The binder covers a mostly helical patch on thiaminase-2 from Actinomycetes. One stretch of this surface presents an exposed tyrosine among glycines and charged side chains, and a neighbouring helix adds an arginine flanked by smaller residues.

Target sequence: MFHEQLIERAEPLLSKVKDHPFWSGLRDGTLPPECLSHFVEQDTGHLLPAYARALARTAAAAPSDAHTALFGRSAFSSLEARDRLRTAYGELAGELGLRAARDDAPVDPATHAHAAFFAAASATSFVAGVGALLPMVWFNHQVSDDLLARRSSPRYAPWIEVYHPGEGYRYAVKGFLAMVDAVAEQASERQRRELVEQFSLSIRYEWAFAETAWSRAGWPV

Starting binder, an 84-residue minibinder: SSDMLKAPALFDIMKALLSEKDLSFAMDLLEEAYEKGNLTAEDIIEKVRDHLKKKGKKIDPKVEEAIREVVNNGLGKYITIYFA

Folding the sequences together gives this model.
């Protein structure tokens, strides 16, 4: 199966992401609260809106009604997730000792690059969009499952629970992996390489998103 | 036929009447039936009934009817979209 090649390629970096101080600190309660606040501002204010638009562009380019529906539904669901995460953050902030998440937080350099990557890939071709957008489905599901499985402190446990997309999201992941297999089967060799290249770049951006939440690096200028 | 409207309504019924884990058990069987064609609606209902019985629960007739409608109308293909 083609998706197994993508998963095999992703596994070394998935391990680095799971062990990144942002995710490990969230699990064990050592994460500075400002890092979680920054993550939520960047994710809900900048990354998820850009991801939703990229899903919509990819839906418009899809060669079948089934794939159009999958990407289109996912675009809507990503904005629902954005709103759910903002609401949950606001409800938990007092309990968890978190500052309010700003509605107008400026985008940081890594998040800007990530969002621009989604826009460029989804504007290039359907296959480029498929490759670029798959990690926020599959890779992030792996990270959120790992958060639940290995959480070891009550400090952020309520956030870890609401961050997880729920038990039923595994059906969406399975459907996206089946879609990738179907797309790759009909693709030229060049198109399959493009898909793999976009997927590989996308999982690097997932690591960079954890890193920017951790360091909270701003624009140098 | 408005299968795109029927499927989420049937899945909503099942979701309302089953715990998250019991729903997952039933949805796995509905997906298998769609992919392989190896299970009838009654096979799935029996397996779900037995699963619930082990937990001291009974299957709701509305869940039984939802399973029949999903299998008989080939609506398993909408499970992915419902959860996306």
């Amino acid at each position: 199966m083609f998706h197994e090649q993508l998963i095999e390629r992703a596994e070394p970096l998935l391990s680095k992401v799971k062990d990144h101080p942002f995710w490990s600190g969230l699990r064990d309660g050592t994460l500075p609260p400002e890092c979680l606040s920054h993550f939520v501002e960047q994710d809900t204010g900048h990354l998820l809106p850009a991801y939703a638009r990229a899903l919509a562009r990819t839906a418009a380019a899809a060669p079948s009604d089934a794939h159009t529906a999958l990407f289109g539904r996912s675009a809507f669901s990503s904005l629902e997730a954005r709103d759910r995460l903002r609401t949950a953050y606001g409800e938990l902030a007092g309990e968890l000792g978190l500052r309010a998440a700003r509605d107008d937080a400026p985008v940081d350099p890594a998040t800007h690059a990530h969002a621009a990557f989604f826009a460029a890939a989804s504007a290039t071709s359907f296959v480029a969009g498929v490759g670029a957008l798959l990690p926020m489905v599959w890779f992030n599901h792996q990270v959120s499952d790992d958060l639940l499985a290995r959480r070891s402190s009550p400090r952020y446990a309520p956030w870890i629970e609401v961050y997880h997309p729920g038990e039923g999201y595994r059906y969406a992941v399975k459907g996206f992996l089946a879609m990738v297999d179907a797309v790759a089967e009909q693709a030229s060799e060049r198109q399959r390489r493009e898909l793999v290249e976009q997927f590989s770049l996308s999982i690097r951006y997932e690591w960079a998103f954890a890193e920017t939440a951790w360091s909270r690096a701003g624009w140098p200028v | 036929s408005s299968d795109m409207l029927k499927a989420p309504a049937l899945f909503d019924i099942m979701k309302a009447l089953l715990s998250e884990k019991d729903l997952s058990f039933a949805m796995d069987l509905l997906e298998e039936a769609y992919e392989k064609g190896n299970l009838t609606a009654e096979d799935i209902i029996e397996k779900v009934r037995d699963h619930l019985k082990k937990k001291g629960k009974k299957i709701d007739p509305k869940v039984e009817e939802a399973i029949r409608e999903v299998v008989n109308n080939g609506l398993g293909k909408y499970i992915t979209i419902y959860f996306a």

Every structure and binding outcome here comes from computation, not from experiment. At the start, the binder's second helix runs along the target's Glu167, Arg170, Tyr171 and Lys174, while its fifth helix and tail meet Tyr171, Arg73 and Ser77. Each design makes one or two swaps in the baseline, the best binder so far.

## Design 1: position 31

With p.Glu31Asp, the binder's predicted affinity is about the same as the baseline's. Glu31, on helix 2, lies against the target's Tyr171 and Lys174 and forms a salt bridge with the lysine. Aspartate, one carbon shorter, gives up the packing on Lys174 but keeps the bridge and the tyrosine contact, which may be all this position needs. The baseline stays.

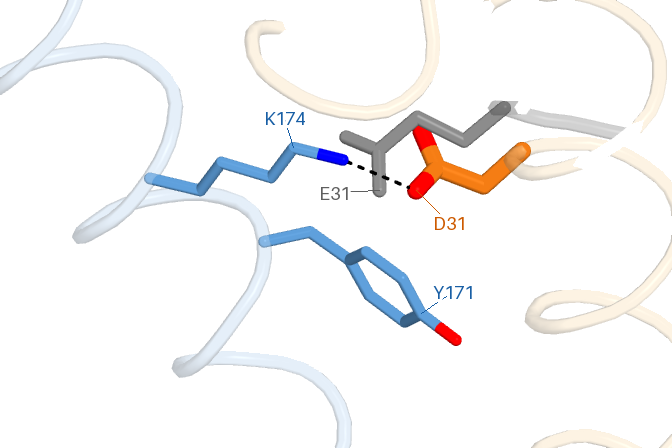
The p.Glu31Asp swap beside the target's Tyr171 and Lys174, with the old side chain gray, the new one orange and target residues blue. In every panel, a dashed line is a polar contact in that particular model; some don't hold up in repeat predictions, and the text doesn't count them.

## Design 2: position 28

With p.Asp28Glu, the binder is expected to bind less tightly. Asp28, also on helix 2, pairs with the target's Arg170 while hydrogen bonding to Tyr171 and resting against it. Glutamate keeps the salt bridge and a backbone hydrogen bond but loses the packing and the side-chain bond to the tyrosine. The charge is unchanged, so the extra length probably fits poorly. The swap is dropped.

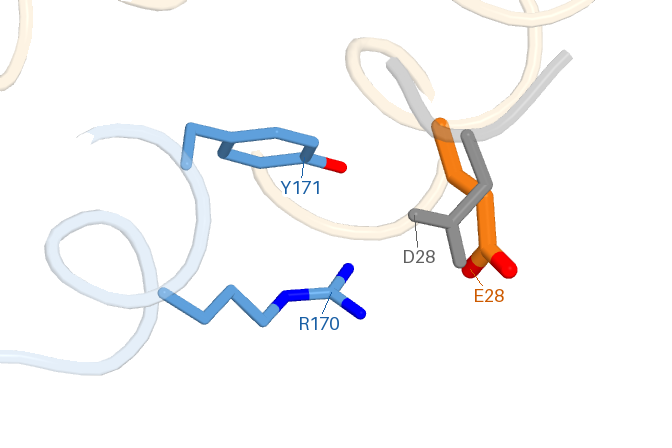
The p.Asp28Glu swap with the target's Arg170 and Tyr171.

## Design 3: positions 28 and 82

Combining p.Asp28Glu with p.Tyr82Asn loosens the modelled grip sharply. No reliable bound arrangement emerges, so there are no new contacts to inspect. Glu28 alone costs less, which implicates the change on helix 5, where the backbone of Tyr82 hydrogen bonds to the target's Arg73. Neither swap is kept.

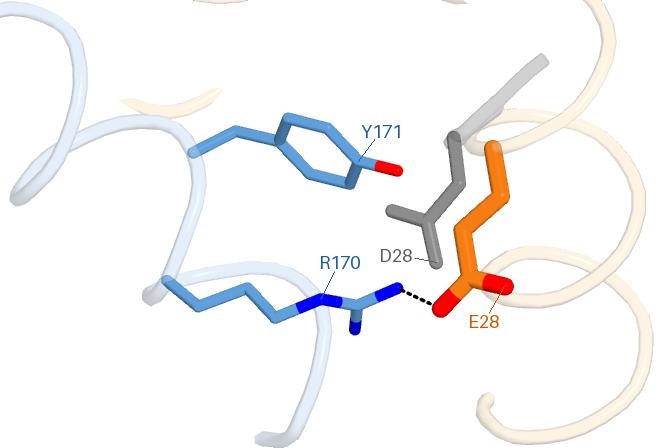
The p.Asp28Glu swap in this pair, shown with the target's Arg170 and Tyr171.

## Design 4: positions 20 and 27

For p.Glu20Gln with p.Met27Ala, the prediction is a probable impairment. Gln20 preserves the hydrogen bond to the backbone of the target's Glu167, but its packing moves from that residue to Gly166. Ala27 still touches Tyr171, though a methyl group offers the ring much less surface than methionine does. Either helix 2 change could be responsible, and both are discarded.

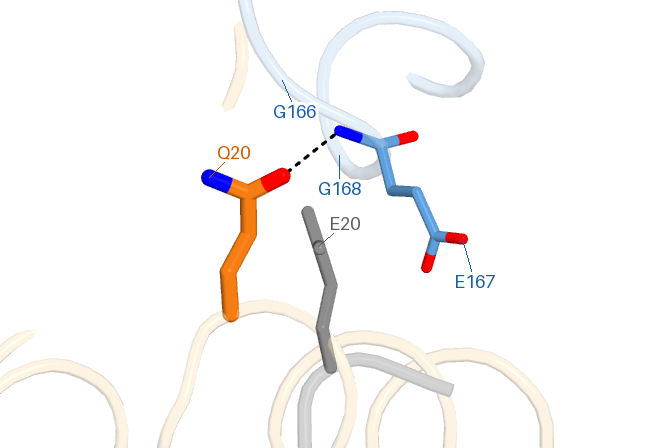
The p.Glu20Gln swap near the target's Gly166, Glu167 and Gly168.

## Design 5: positions 24 and 79

With p.Ser24Gly and p.Ile79Lys, predicted affinity is far lower. The backbone hydrogen bond from binder position 24 shifts from the target's Tyr171 to Arg170, and Lys79 leans on Tyr171 as isoleucine did. These small differences do not explain the drop. Glycine may destabilize helix 2, or lysine may be unwelcome near the target's positive charges. The baseline is unchanged.

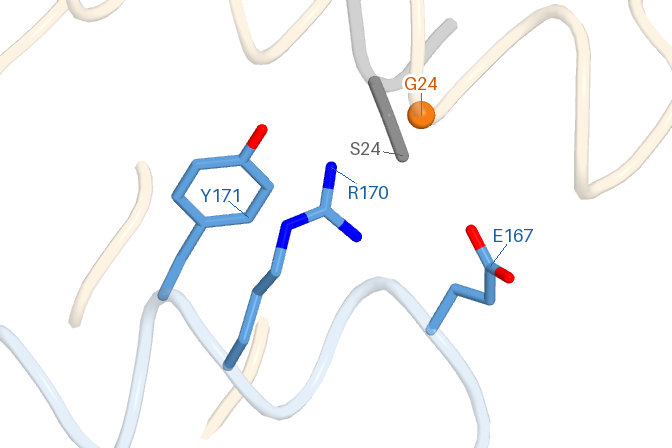
The p.Ser24Gly swap with the target's Glu167, Arg170 and Tyr171.

## Design 6: positions 20 and 83

With p.Glu20Lys and p.Phe83Ala, the binder is expected to bind much less tightly. It settles into a different position, with Lys20 leaving the target's Glu167 to hydrogen bond with the backbone of Glu161 and His164, close to the like charge of Arg84. On helix 5, Phe83 had covered the target's Gly168 and Tyr171, whereas alanine touches Tyr171 and Ala172. Charge reversal and the missing ring are both plausible causes. The pair is set aside.

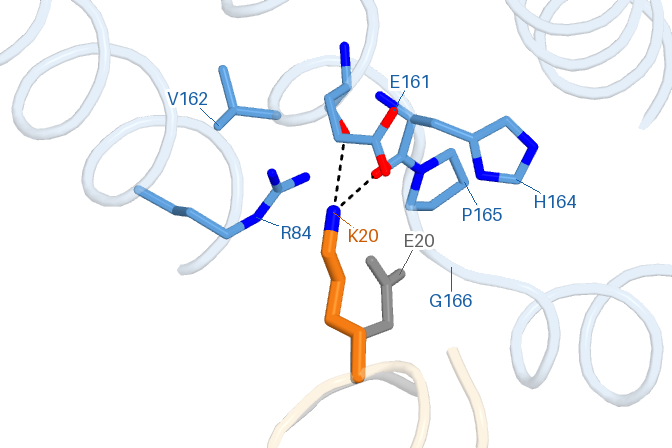
The p.Glu20Lys swap near the target's Arg84, Glu161, His164 and Gly166, with the old binder laid onto the new pose.

## Design 7: position 82

The modelled grip of the p.Tyr82Leu variant loosens greatly. Leucine makes the same backbone hydrogen bond to the target's Arg73 as tyrosine, so the direct contacts leave the loss unexplained. Since asparagine also fares badly here, the tyrosine may help hold the binder's own final helix in shape. Tyr82 stays.

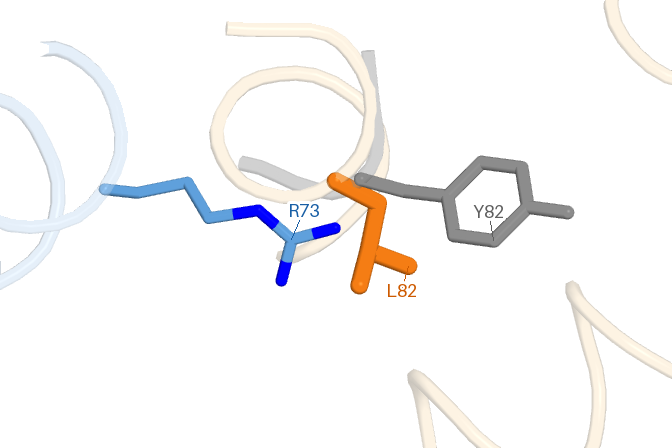
The p.Tyr82Leu swap beside the target's Arg73.

## Design 8: positions 28 and 35

For p.Asp28Glu with p.Glu35Leu, the models point to a probable impairment. Glu28 again loses the close fit to the target's Tyr171. Further along helix 2, leucine cannot replace the salt bridge from Glu35 to the target's Lys174 and makes no lasting contact. Glu28 alone gives a broadly similar setback, so the value of that bridge remains unclear. Neither swap is carried forward.

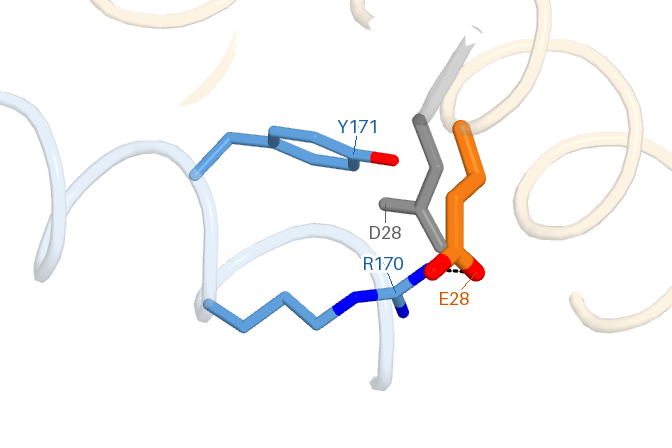
The p.Asp28Glu swap in this design, with the target's Arg170 and Tyr171.

## Design 9: positions 20 and 81

With p.Glu20Tyr and p.Ile81Asp, computed affinity is far lower. The models find no convincing way to seat this binder. Tyrosine puts a bulky ring where Glu20 met the target's Glu167, and aspartate removes the greasy side chain that Ile81 laid against Arg73. An opposite charge near that arginine is evidently not enough to rescue this pair, and the baseline holds.

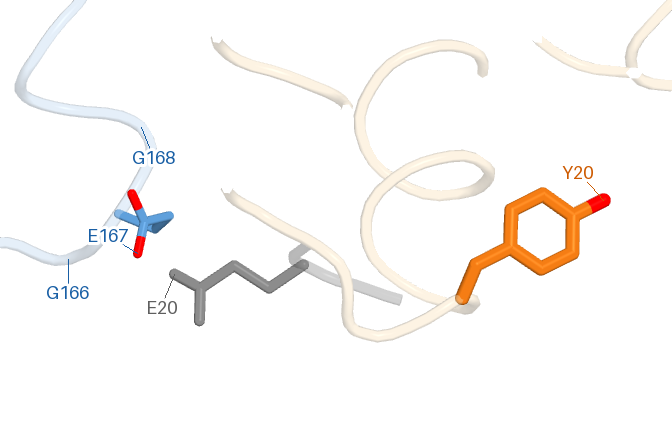
The p.Glu20Tyr swap near the target's Gly166, Glu167 and Gly168, with the variant laid onto the earlier design's pose.

## Design 10: positions 4 and 81

With p.Met4Phe and p.Ile81Trp, the binder is expected to bind more tightly. Met4, on helix 1, had no stable contact, but phenylalanine reaches the target's Ala69. Trp81 keeps isoleucine's contacts with Arg73, also covers Ala69 and hydrogen bonds to its backbone. Broad rings plausibly suit a spot where a small alanine leaves room, although the credit cannot be divided between them. Both swaps enter the baseline.

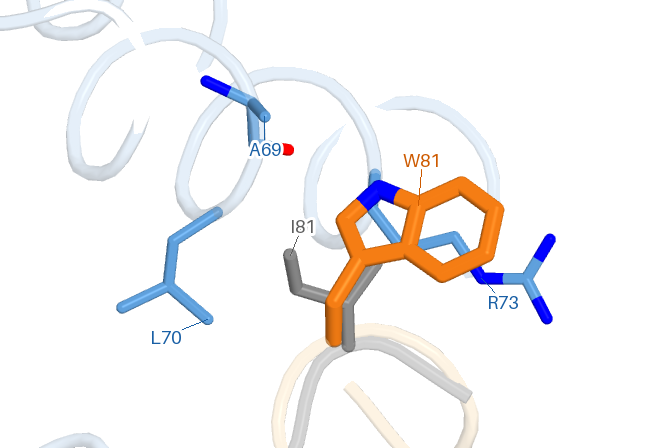
The p.Ile81Trp swap with the target's Ala69, Leu70 and Arg73.

## Design 11: positions 35 and 84

Together, p.Glu35Asp and p.Ala84His loosen the predicted grip considerably. Asp35 no longer reaches the target's Lys174. The binder's terminal Ala84 only grazed the target, while histidine presses against Leu70, Arg73, Ala172 and Phe176 and hydrogen bonds to Ser74, Ser77 and Ala172. More contact need not mean a better fit: burying a polar ring may be costly, as may losing the salt bridge. Both swaps are dropped.

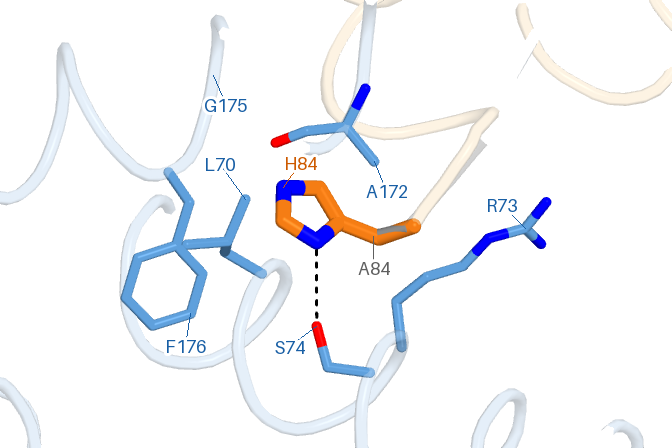
The p.Ala84His swap among the target's Leu70, Arg73, Ser74, Ala172 and Phe176.

## Design 12: positions 4 and 84

For p.Phe4Ala with p.Ala84Pro, the prediction is a probable impairment, and a large one. No dependable complex appears. Alanine removes the ring that touched the target's Ala69, and proline restricts the binder's backbone where its tail approaches Arg73 and Ser77. Either might upset the fit, and the baseline keeps Phe4 and Ala84.

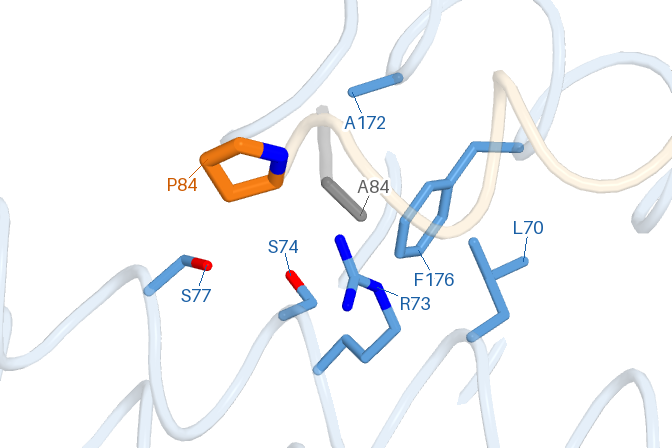
The p.Ala84Pro swap near the target's Leu70, Arg73, Ser74, Ser77, Ala172 and Phe176.

## Design 13: positions 24 and 81

With p.Ser24Ile and p.Trp81Ala, predicted affinity is much lower. Ile24 keeps the backbone hydrogen bond to the target's Tyr171 and packs against Glu167, while the binder's Glu20 loses its packing there. Ala81 only brushes Ala69, Leu70 and Arg73, giving up tryptophan's packing and hydrogen bonds. That vacancy is the likelier cause, though isoleucine is not tested alone. The baseline stays.

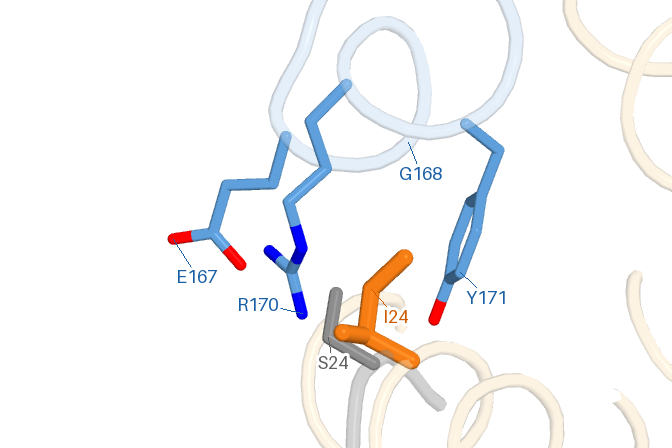
The p.Ser24Ile swap with the target's Glu167, Gly168, Arg170 and Tyr171.

## Design 14: positions 27 and 31

With p.Met27Ile and p.Glu31Asp, the binder is expected to bind more tightly. Ile27 rests on the target's Tyr171 as methionine did, and Asp31 again keeps the Lys174 salt bridge. Nearby, the binder's Thr80 gains packing on both target residues, Asp28 loosens its contact with Tyr171, and Ser24 switches its hydrogen bond to Arg170. Asp31 alone was neutral in the starting binder, which hints that the stiffer isoleucine, or the combination, improves the fit. Both join the baseline.

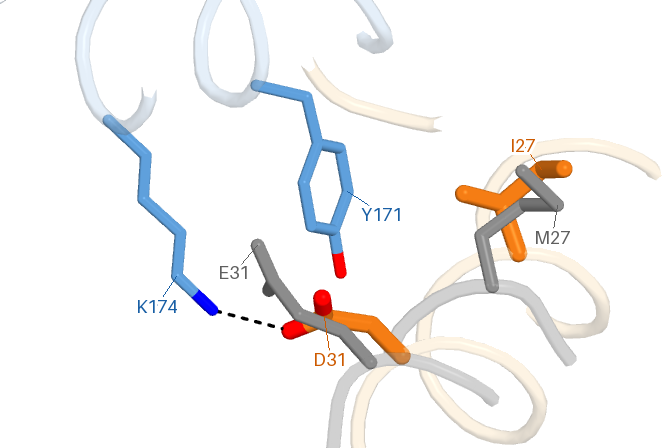
The p.Met27Ile and p.Glu31Asp swaps beside the target's Tyr171 and Lys174.

## Design 15: position 24

With p.Ser24Met, the modelled grip tightens. Serine's hydrogen bond to the target's Arg170 gives way to methionine lying across Glu167, Gly168 and Tyr171. A long, flexible side chain can probably fill the space over the glycine in a way that the shorter residues tried here cannot. The gain comes even though the binder's Glu20 now sits near the like charge of Glu167. Met24 is kept.

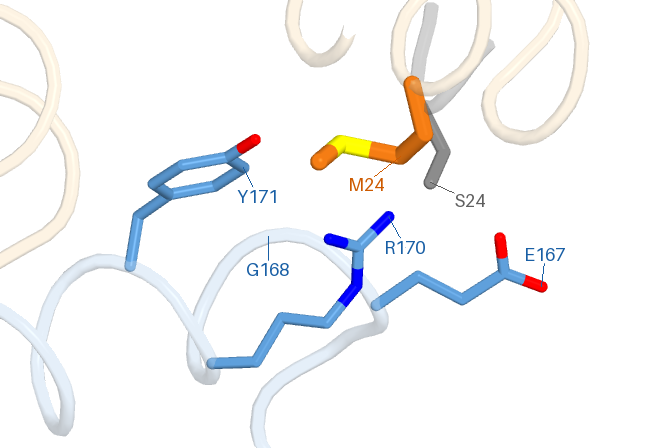
The p.Ser24Met swap with the target's Glu167, Gly168, Arg170 and Tyr171.

## What this target wants

The best design carries p.Met4Phe, p.Ser24Met, p.Met27Ile, p.Glu31Asp and p.Ile81Trp. It is predicted to bind far better than the starting binder, with a confidently modelled interface.

Final sequence: SSDFLKAPALFDIMKALLSEKDLMFAIDLLDEAYEKGNLTAEDIIEKVRDHLKKKGKKIDPKVEEAIREVVNNGLGKYITWYFA

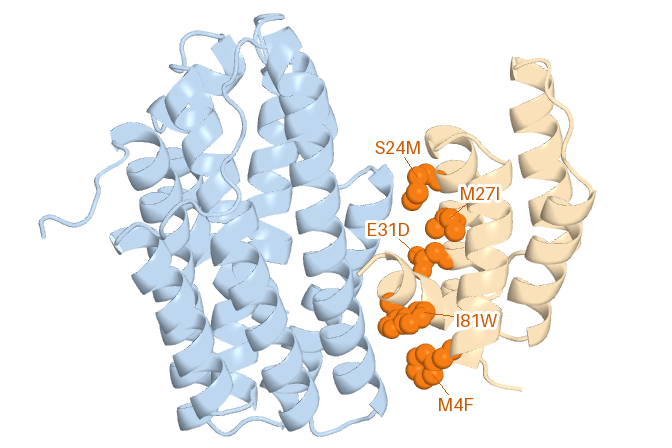
The whole final complex, with the target pale blue, the binder pale orange and side chains that differ from the start as orange spheres.

The predictions favor a largely hydrophobic collar around the target's Tyr171, built from the binder's Met24, Ile27, Ile79, Thr80 and Phe83. Beside it, they favor acids of suitable length: aspartate at 28 for the target's Arg170, either acid at 31 for Lys174 and, less certainly, glutamate at 35 for the same lysine. At the target's Ala69 and Arg73, they favor the aromatic pair Phe4 and Trp81, with Tyr82 retained next door.

The clearest changes to avoid are lengthening the binder's Asp28 and replacing Tyr82 with a nonaromatic residue. Evidence from paired swaps is less certain, but it argues for keeping Glu20 and a small Ala84, and against glycine at 24, lysine at 79 or shrinking the side chains at 4, 27, 81 and 83.